Biochemist: The target is a bacterial glutathione peroxidase: MSVYDYSYQSMEGKKVSLREYAGKVLVLVNTASKCGFTPQYEGLEKLYRKYRDQGLMVVGFPCNQFYQQEPGTNEEVQSFCKLRYGVTFPLSQKIEVRGENAHPLYRYLTSHTKFQGIGDKPEHQDFGKLLQKLYGKDVNDSSIKWNFTKFLIDRSGEIAGRFEPTTTPDEMEAAVKGCL

The starting design is a 67-residue minibinder: QKHRYFSKLMRNMIEFMAELVFEKLTGRTDPEEEIDEILEGMDNDEMVDFLVLLLMIMEAIEEEEEQ

Co-folded model of the target and the binder:
């Protein structure tokens, strides 16, 4: 059982199997257009352009579950990402990533990983306080906590890492290279 | 000292959420000056609490819209 057993609907409405990416390193990321982490699109695009010819693929999964930070239609989301951040990697149609109606891929990803925490950097501690206030005793469960949670998938389709929103795309680069 | 460790991330989150809430409640684009005035003088804990409040307001709005 791997990510290759799952598929998503592209922005164009076409079903895309993750098996189409077999042999590539994958970065899978849930996204939003109106989030404090939204500037990470720039870093994700930079990472994609730098390594796509070495077998990196990035797939974004727009999601409105984090307090309506992705309210637009699929077309509006795609236009925003392209025009504002120059995004060239594929995006799915909007999905849910947590709760009873979570997309099957995200049920798989969260059931096979753990929340990694937000790290010890002083600039992230207030975000940690926010998560604690929002989730209470469930703050450390495996659910997706916020926009721009990233999953790294190796060339065999195995989960190589989970990176919470506080880990930037630049900070993931060494892990990505380690899978290439 | 209190603003030294408050990240640009948290301020951006507050600004985006306040703009969303203002738009939902009033139907108009939020003026930046009003957000800056509200944030004036807040320490980091007050800003986190304010963000939690904004998120709870958005959740309540979403619940009303789903009826």
């Amino acid at each position: 059982m791997s990510v290759y057993d799952y598929s998503y609907q592209s922005m164009e409405g076409k079903k895309v199997s993750l098996r189409e990416y077999a042999g590539k390193v994958l970065v899978l990321v849930n996204t939003a257009s109106k989030c404090g982490f939204t500037p990470q699109y720039e870093g994700l695009e930079k990472l994609y352009r730098k390594y796509r010819d070495q077998g990196l693929m990035v797939v974004g999964f727009p999601c409105n579950q984090f307090y309506q930070q992705e309210p637009g239609t699929n077309e509006e989301v795609q236009s925003f990402c392209k025009l504002r951040y120059g995004v060239t990697f594929p995006l799915s149609q909007k999905i849910e990533v947590r709760g009873e109606n979570a997309h099957p891929l995200y049920r798989y990803l969260t059931s096979h990983t753990k929340f990694q925490g937000i790290g010890d950097k002083p600039e992230h501690q207030d975000f940690g306080k926010l998560l604690q206030k929002l989730y209470g005793k469930d703050v450390n469960d495996s659910s997706i906590k916020w926009n721009f949670t990233k999953f790294l998938i190796d060339r065999s389709g195995e989960i190589a890492g989970r990176f919470e929103p506080t880990t930037t795309p630049d900070e993931m680069e060494a892990a990505v290279k380690g899978c290439l | 000292q209190k603003h030294r460790y408050f990240s640009k991330l948290m301020r951006n989150m507050i600004e985006f959420m306040a703009e969303l809430v203002f738009e939902k409640l009033t139907g108009r684009t939020d003026p930046e000056e009003e957000i800056d005035e509200i944030l004036e003088g807040m320490d980091n804990d007050e800003m986190v609490d304010f963000l939690v409040l904004l998120l709870m307001i958005m959740e309540a709005i979403e619940e009303e819209e789903e009826q």

How does it sit?

Structural biologist: All structures and outcomes here are computed, not measured. The binder's first helix lies across the target's Lys34–Phe37 stretch and reaches Phe127 and Trp146. Its third helix follows the target helix bearing Asp126, Lys129, Leu130 and Lys133, then meets the Tyr67–Gln69 loop.

Biochemist: What does M10G+F16L+L20K+M58F do?

Structural biologist: It ranks lower than the start. Gly10 gives up methionine's contacts with the target's Asp126 and Phe127, Leu16 keeps only Cys35, and Lys20 brings a positive charge beside the target's Lys34. Phe58 still meets Gln68. Lost packing and repulsion are plausible causes, but these replacements can't be separated.

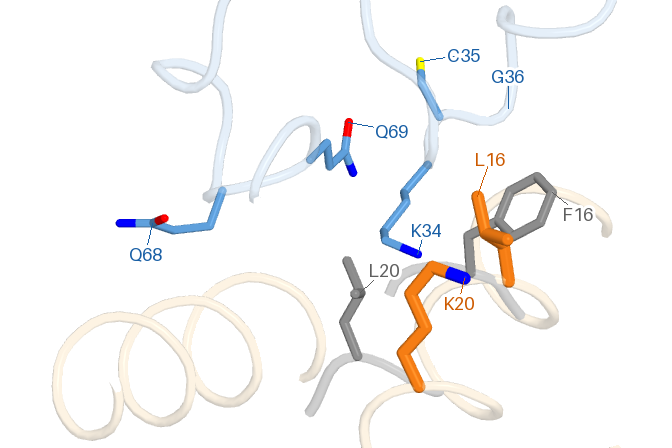
F16L and L20K near the target's Lys34, Cys35 and Gln69, with old side chains gray, new ones orange and target residues blue. Here and below, any dashes link polar atoms that lie close in one sampled model; the text follows the consensus of the predictions, so the two can differ.

Biochemist: And F16A alone?

Structural biologist: Predicted affinity is far higher, making this the best design so far. Phenylalanine lay against the target's Lys34, Cys35 and Gly36, whereas alanine touches just Cys35. Since less contact does better, I infer that the ring crowds this loop.

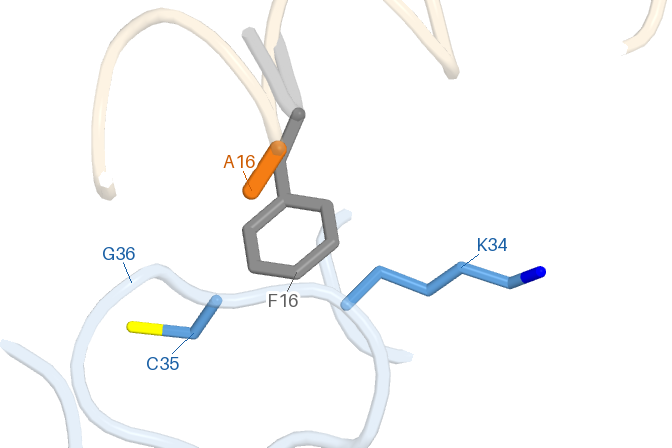
F16A beside the target's Lys34, Cys35 and Gly36.

Biochemist: With Ala16 carried forward, what about S7H?

Structural biologist: That variant ranks lower. Ser7, in the loop before the binder's first helix, hydrogen-bonds to the backbone of the target's Glu123. Histidine finds no lasting contact, perhaps being too large for that close approach.

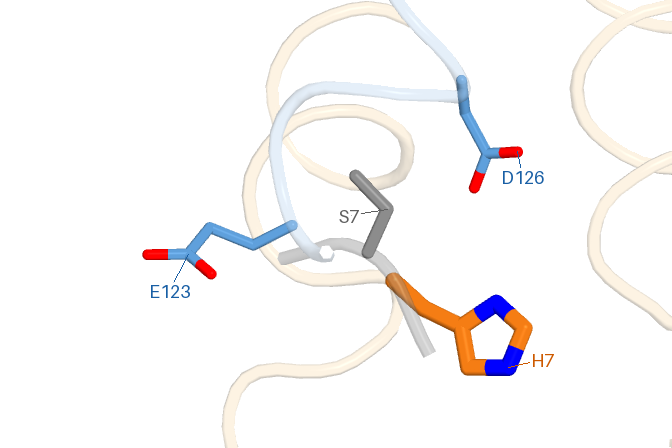
S7H near the target's Glu123 and Asp126.

Biochemist: How does Y5S+S7Y+L55V+E59L fare?

Structural biologist: It is far inferior by the score. Position 5 loses the target's Pro122, and Tyr7 forfeits the bond to Glu123. Val55, shorter than leucine, keeps Tyr67 and Leu134 but no longer reaches Trp146. Leu59 settles against Tyr67 and the binder's Lys24 bonds to Gln68, apparently without making up for the losses.

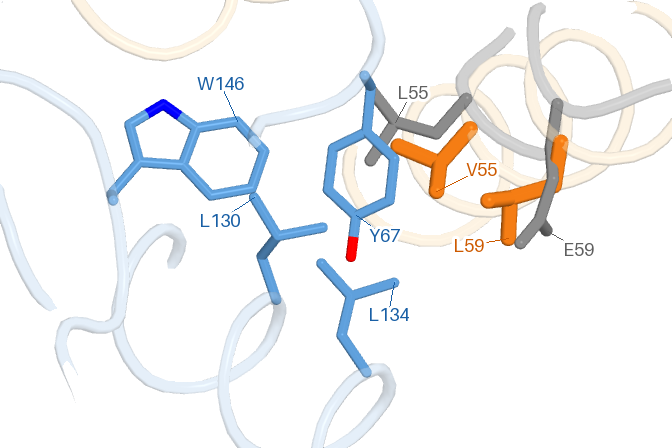
L55V and E59L with the target's Tyr67, Leu134 and Trp146.

Biochemist: What happens with M58I?

Structural biologist: Predicted affinity is lower. On the third helix, isoleucine keeps methionine's contact with the target's Gln68 and adds Tyr67, while the binder's Met13 shifts from Phe37 to Gly36. The branched side chain may nudge the whole binder, though the contacts give no clear explanation.

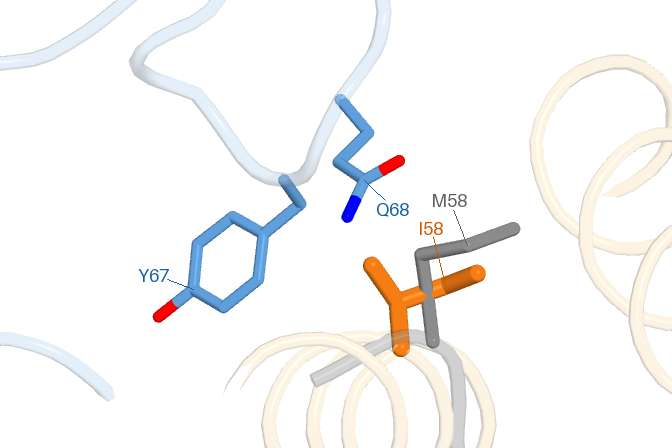
M58I beside the target's Tyr67 and Gln68.

Biochemist: And L20H?

Structural biologist: It also ranks lower. Leu20, on the first helix, rests against the target's Lys34 and Gln69. Histidine keeps Lys34, trades Gln69 for Pro71 and hydrogen-bonds to the Gln68 backbone. Leucine's fit seems worth more than that new bond.

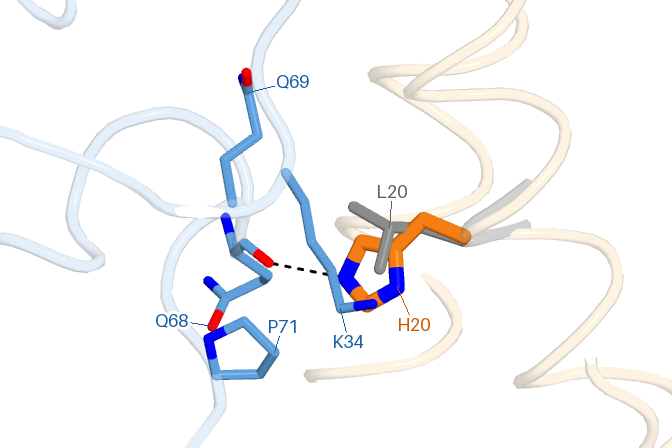
L20H among the target's Lys34, Gln68, Gln69 and Pro71.

Biochemist: What comes of L9G+M10I+V52Y?

Structural biologist: This one ranks far below the best design so far. Gly9 abandons leucine's hydrophobic contacts with the target's Phe37 and Phe127, and glycine also tends to weaken helices. Ile10 meets Asp126 as methionine did, while Tyr52 spreads from Lys133 onto Leu130 and Leu134. I suspect Gly9, but crowding by tyrosine could contribute.

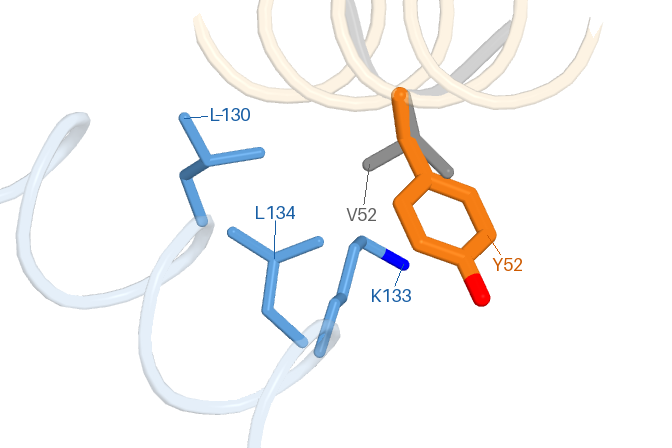
V52Y against the target's Leu130, Lys133 and Leu134.

Biochemist: What about L20Y?

Structural biologist: Predicted affinity is far lower. Tyrosine loses leucine's hold on the target's Lys34 and Gln69 and finds no stable substitute, and the binder's Met13 leaves Phe37. Taken with histidine, this suggests that rings fit poorly here.

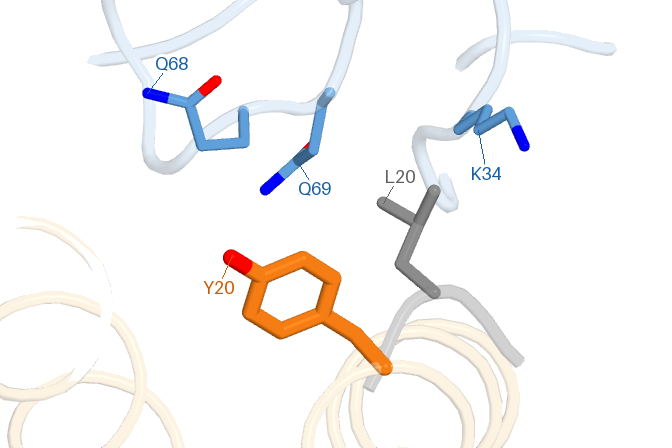
L20Y near the target's Lys34, Gln68 and Gln69.

Biochemist: And L51Y?

Structural biologist: The ranking is essentially unchanged, so Leu51 stays. Tyrosine preserves the third helix's contact with the target's Leu130 and also reaches Trp146. There seems to be room for a ring, but no reward.

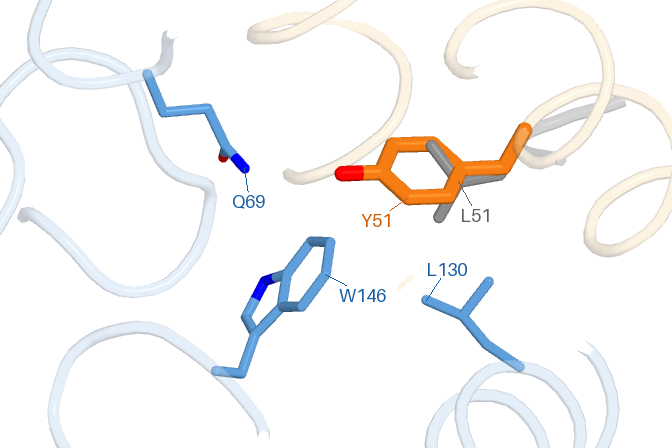
L51Y with the target's Leu130 and Trp146.

Biochemist: How does M13F+N44L+D49S do?

Structural biologist: It is far inferior by the score, and its placement on the target is too uncertain to read new contacts. Met13 nestled among the target's Phe37, Phe127 and Trp146, Asn44 lay against Asp126, and Asp49 formed a salt bridge with Lys133. A rigid ring, a nonpolar group beside an acid, or the missing charge could each be responsible.

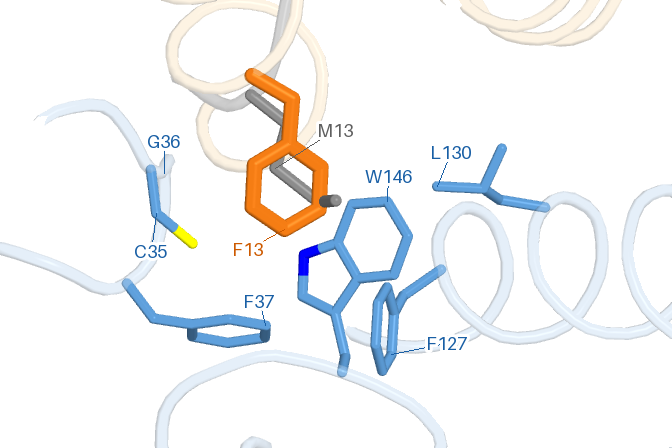
M13F with the target's Phe37, Phe127 and Trp146.

Biochemist: What does Y5R+F6R+M10I give?

Structural biologist: It ranks higher and becomes the best design so far. Neither arginine holds a steady contact, so the target's Pro122 is released, and Ile10 takes over methionine's contact with Asp126. These contacts don't explain the gain. Extra positive charge near the target's acidic Glu123 and Asp126 might help, but no replacement is isolated.

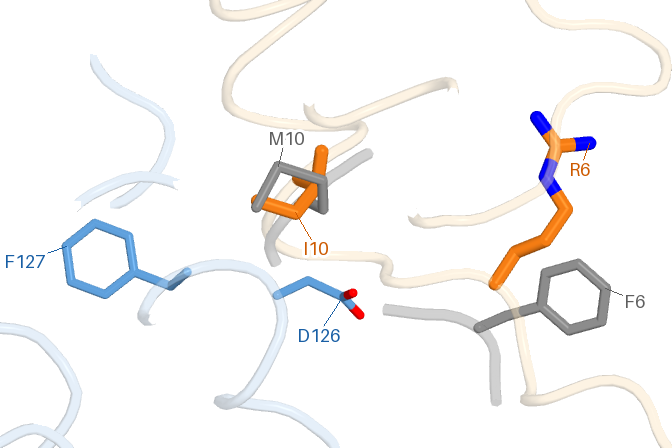
M10I and F6R near the target's Asp126 and Phe127.

Biochemist: Keeping those, what about I10H?

Structural biologist: Predicted affinity is far lower, with no reliable docking arrangement. Isoleucine sat against the target's Asp126, next to Phe127. With methionine also accommodated, I infer that this spot prefers a nonpolar chain to a polar ring.

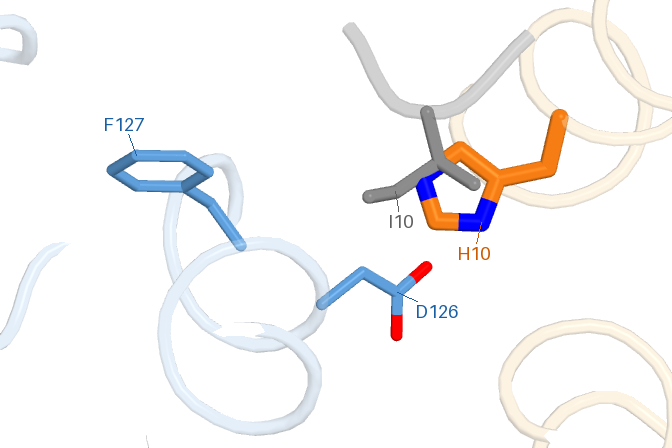
I10H beside the target's Asp126 and Phe127.

Biochemist: And N12K+L20Y+L51F+E65S?

Structural biologist: That variant ranks far lower. Tyr20 exchanges the target's Lys34 and Gln69 for Pro71, and Phe51 adds Trp146 to Leu130. Lys12 skims Gly36 as asparagine did, and Ser65 drops a faint contact with Gln68. Tyr20 is the likeliest cause, given its effect alone.

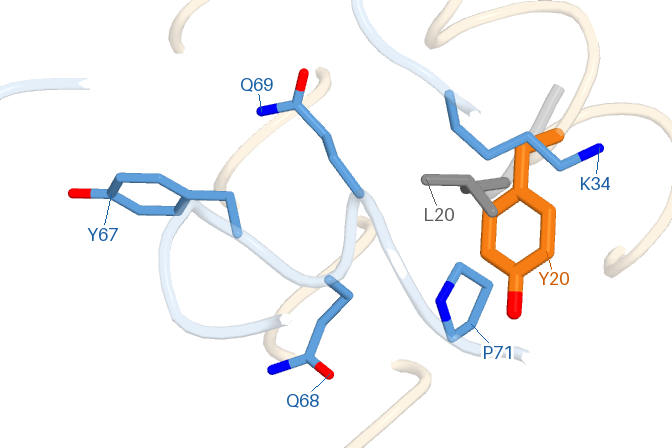
L20Y near the target's Lys34, Gln69 and Pro71.

Biochemist: What does M58Q do?

Structural biologist: It is about level by the score and isn't kept. Methionine touched the target's Tyr67 and Gln68. Glutamine leaves Tyr67 but hydrogen-bonds to Gln68, as the binder's Glu59 now does too. Polar bonds may simply offset the lost packing.

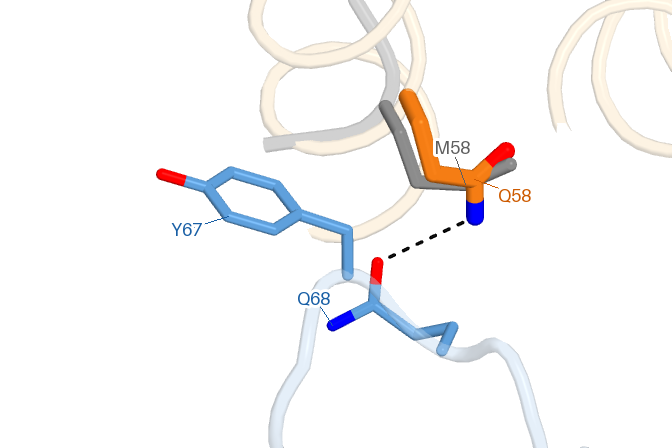
M58Q beside the target's Tyr67 and Gln68.

Biochemist: And N12K+M58Q+E62V?

Structural biologist: Predicted affinity is much the same, so the best design so far stands. Lys12 still grazes the target's Gly36, Gln58 only brushes Tyr67 and Gln68, and Val62 meets Gln68 in glutamate's place. These positions appear fairly tolerant.

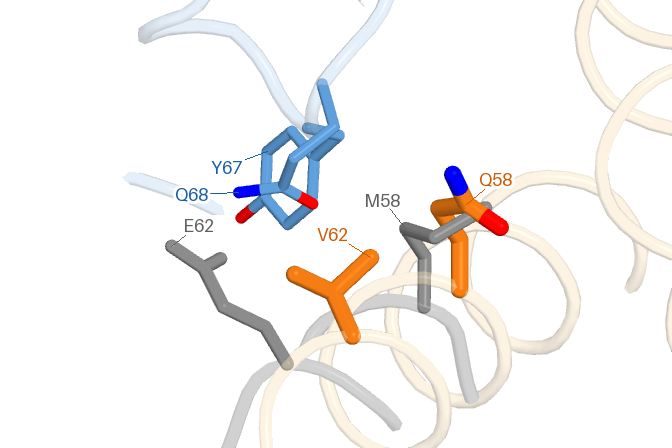
M58Q and E62V with the target's Tyr67 and Gln68.

Biochemist: What about N12K+M13L+M17Q+M58Q?

Structural biologist: It ranks higher, and all the replacements are kept. Leu13 retains the target's Phe37 and Phe127 and gains Gly36, giving up Leu130 and Trp146. Where Met17 merely leaned on Tyr67 and Gln69, Gln17 hydrogen-bonds to the Tyr67 backbone and to Gln69. Ile10 now reaches Phe127, while Lys12 and Gln58 keep their predecessors' contacts. That pair made little difference in the previous variant, so Leu13, Gln17 or both probably supply the gain.

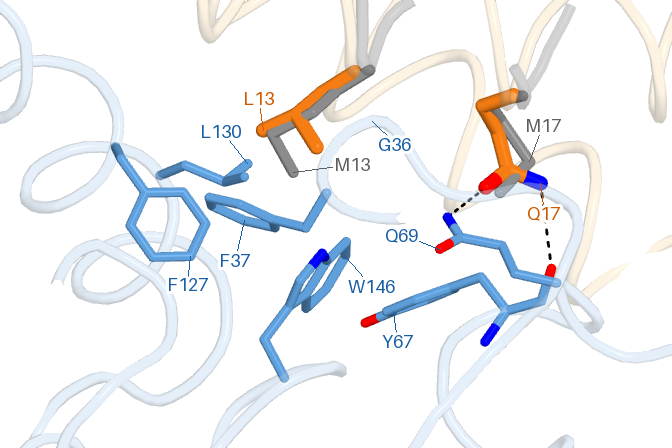
M13L and M17Q with the target's Phe37, Tyr67, Gln69 and Phe127.

Biochemist: Which design is best overall?

Structural biologist: That last variant, which ranks far higher than the start and has a confidently predicted interface. It carries Y5R+F6R+M10I+N12K+M13L+F16A+M17Q+M58Q: QKHRRRSKLIRKLIEAQAELVFEKLTGRTDPEEEIDEILEGMDNDEMVDFLVLLLMIQEAIEEEEEQ

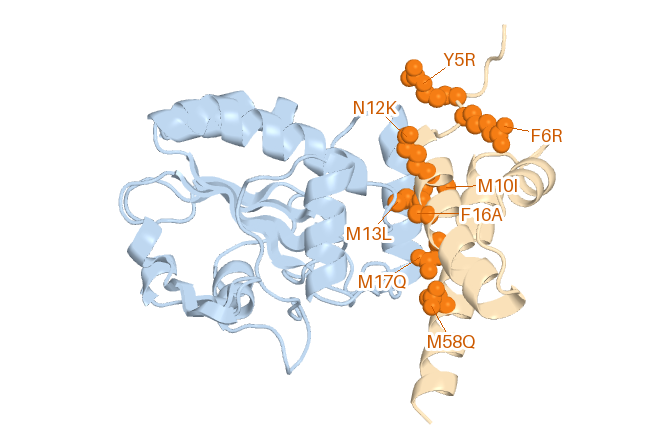
The final complex, with the target pale blue, the binder pale orange and side chains that differ from the start as orange spheres.

Biochemist: So what does this target want from a binder?

Structural biologist: On the binder's first helix, the predictions favor aliphatic side chains at 9, 10 and 13 against the target's Phe37 and Phe127, a small residue at 16 beside Cys35, and leucine at 20 against Lys34 and Gln69. Glutamine at 17 suits the polar Tyr67–Gln69 loop, though its benefit isn't isolated.

On the third helix, the favored design keeps nonpolar Val48, Leu51, Val52 and Leu55 over the patch formed by the target's Leu130, Lys133, Leu134 and Trp146. Around them, the binder's Asn44 bonds to Asp126, and its Asp45 and Asp49 pair with Lys129 and Lys133. Most of these are retained features whose individual worth is untested. Position 51 also accepts tyrosine, and 58 takes methionine or glutamine.

The predictions disfavor phenylalanine at 16, rings at 20, histidine in place of Ser7 or Ile10, and isoleucine at 58. At this site, a side chain that fits seems to count for more than one that touches more of the target.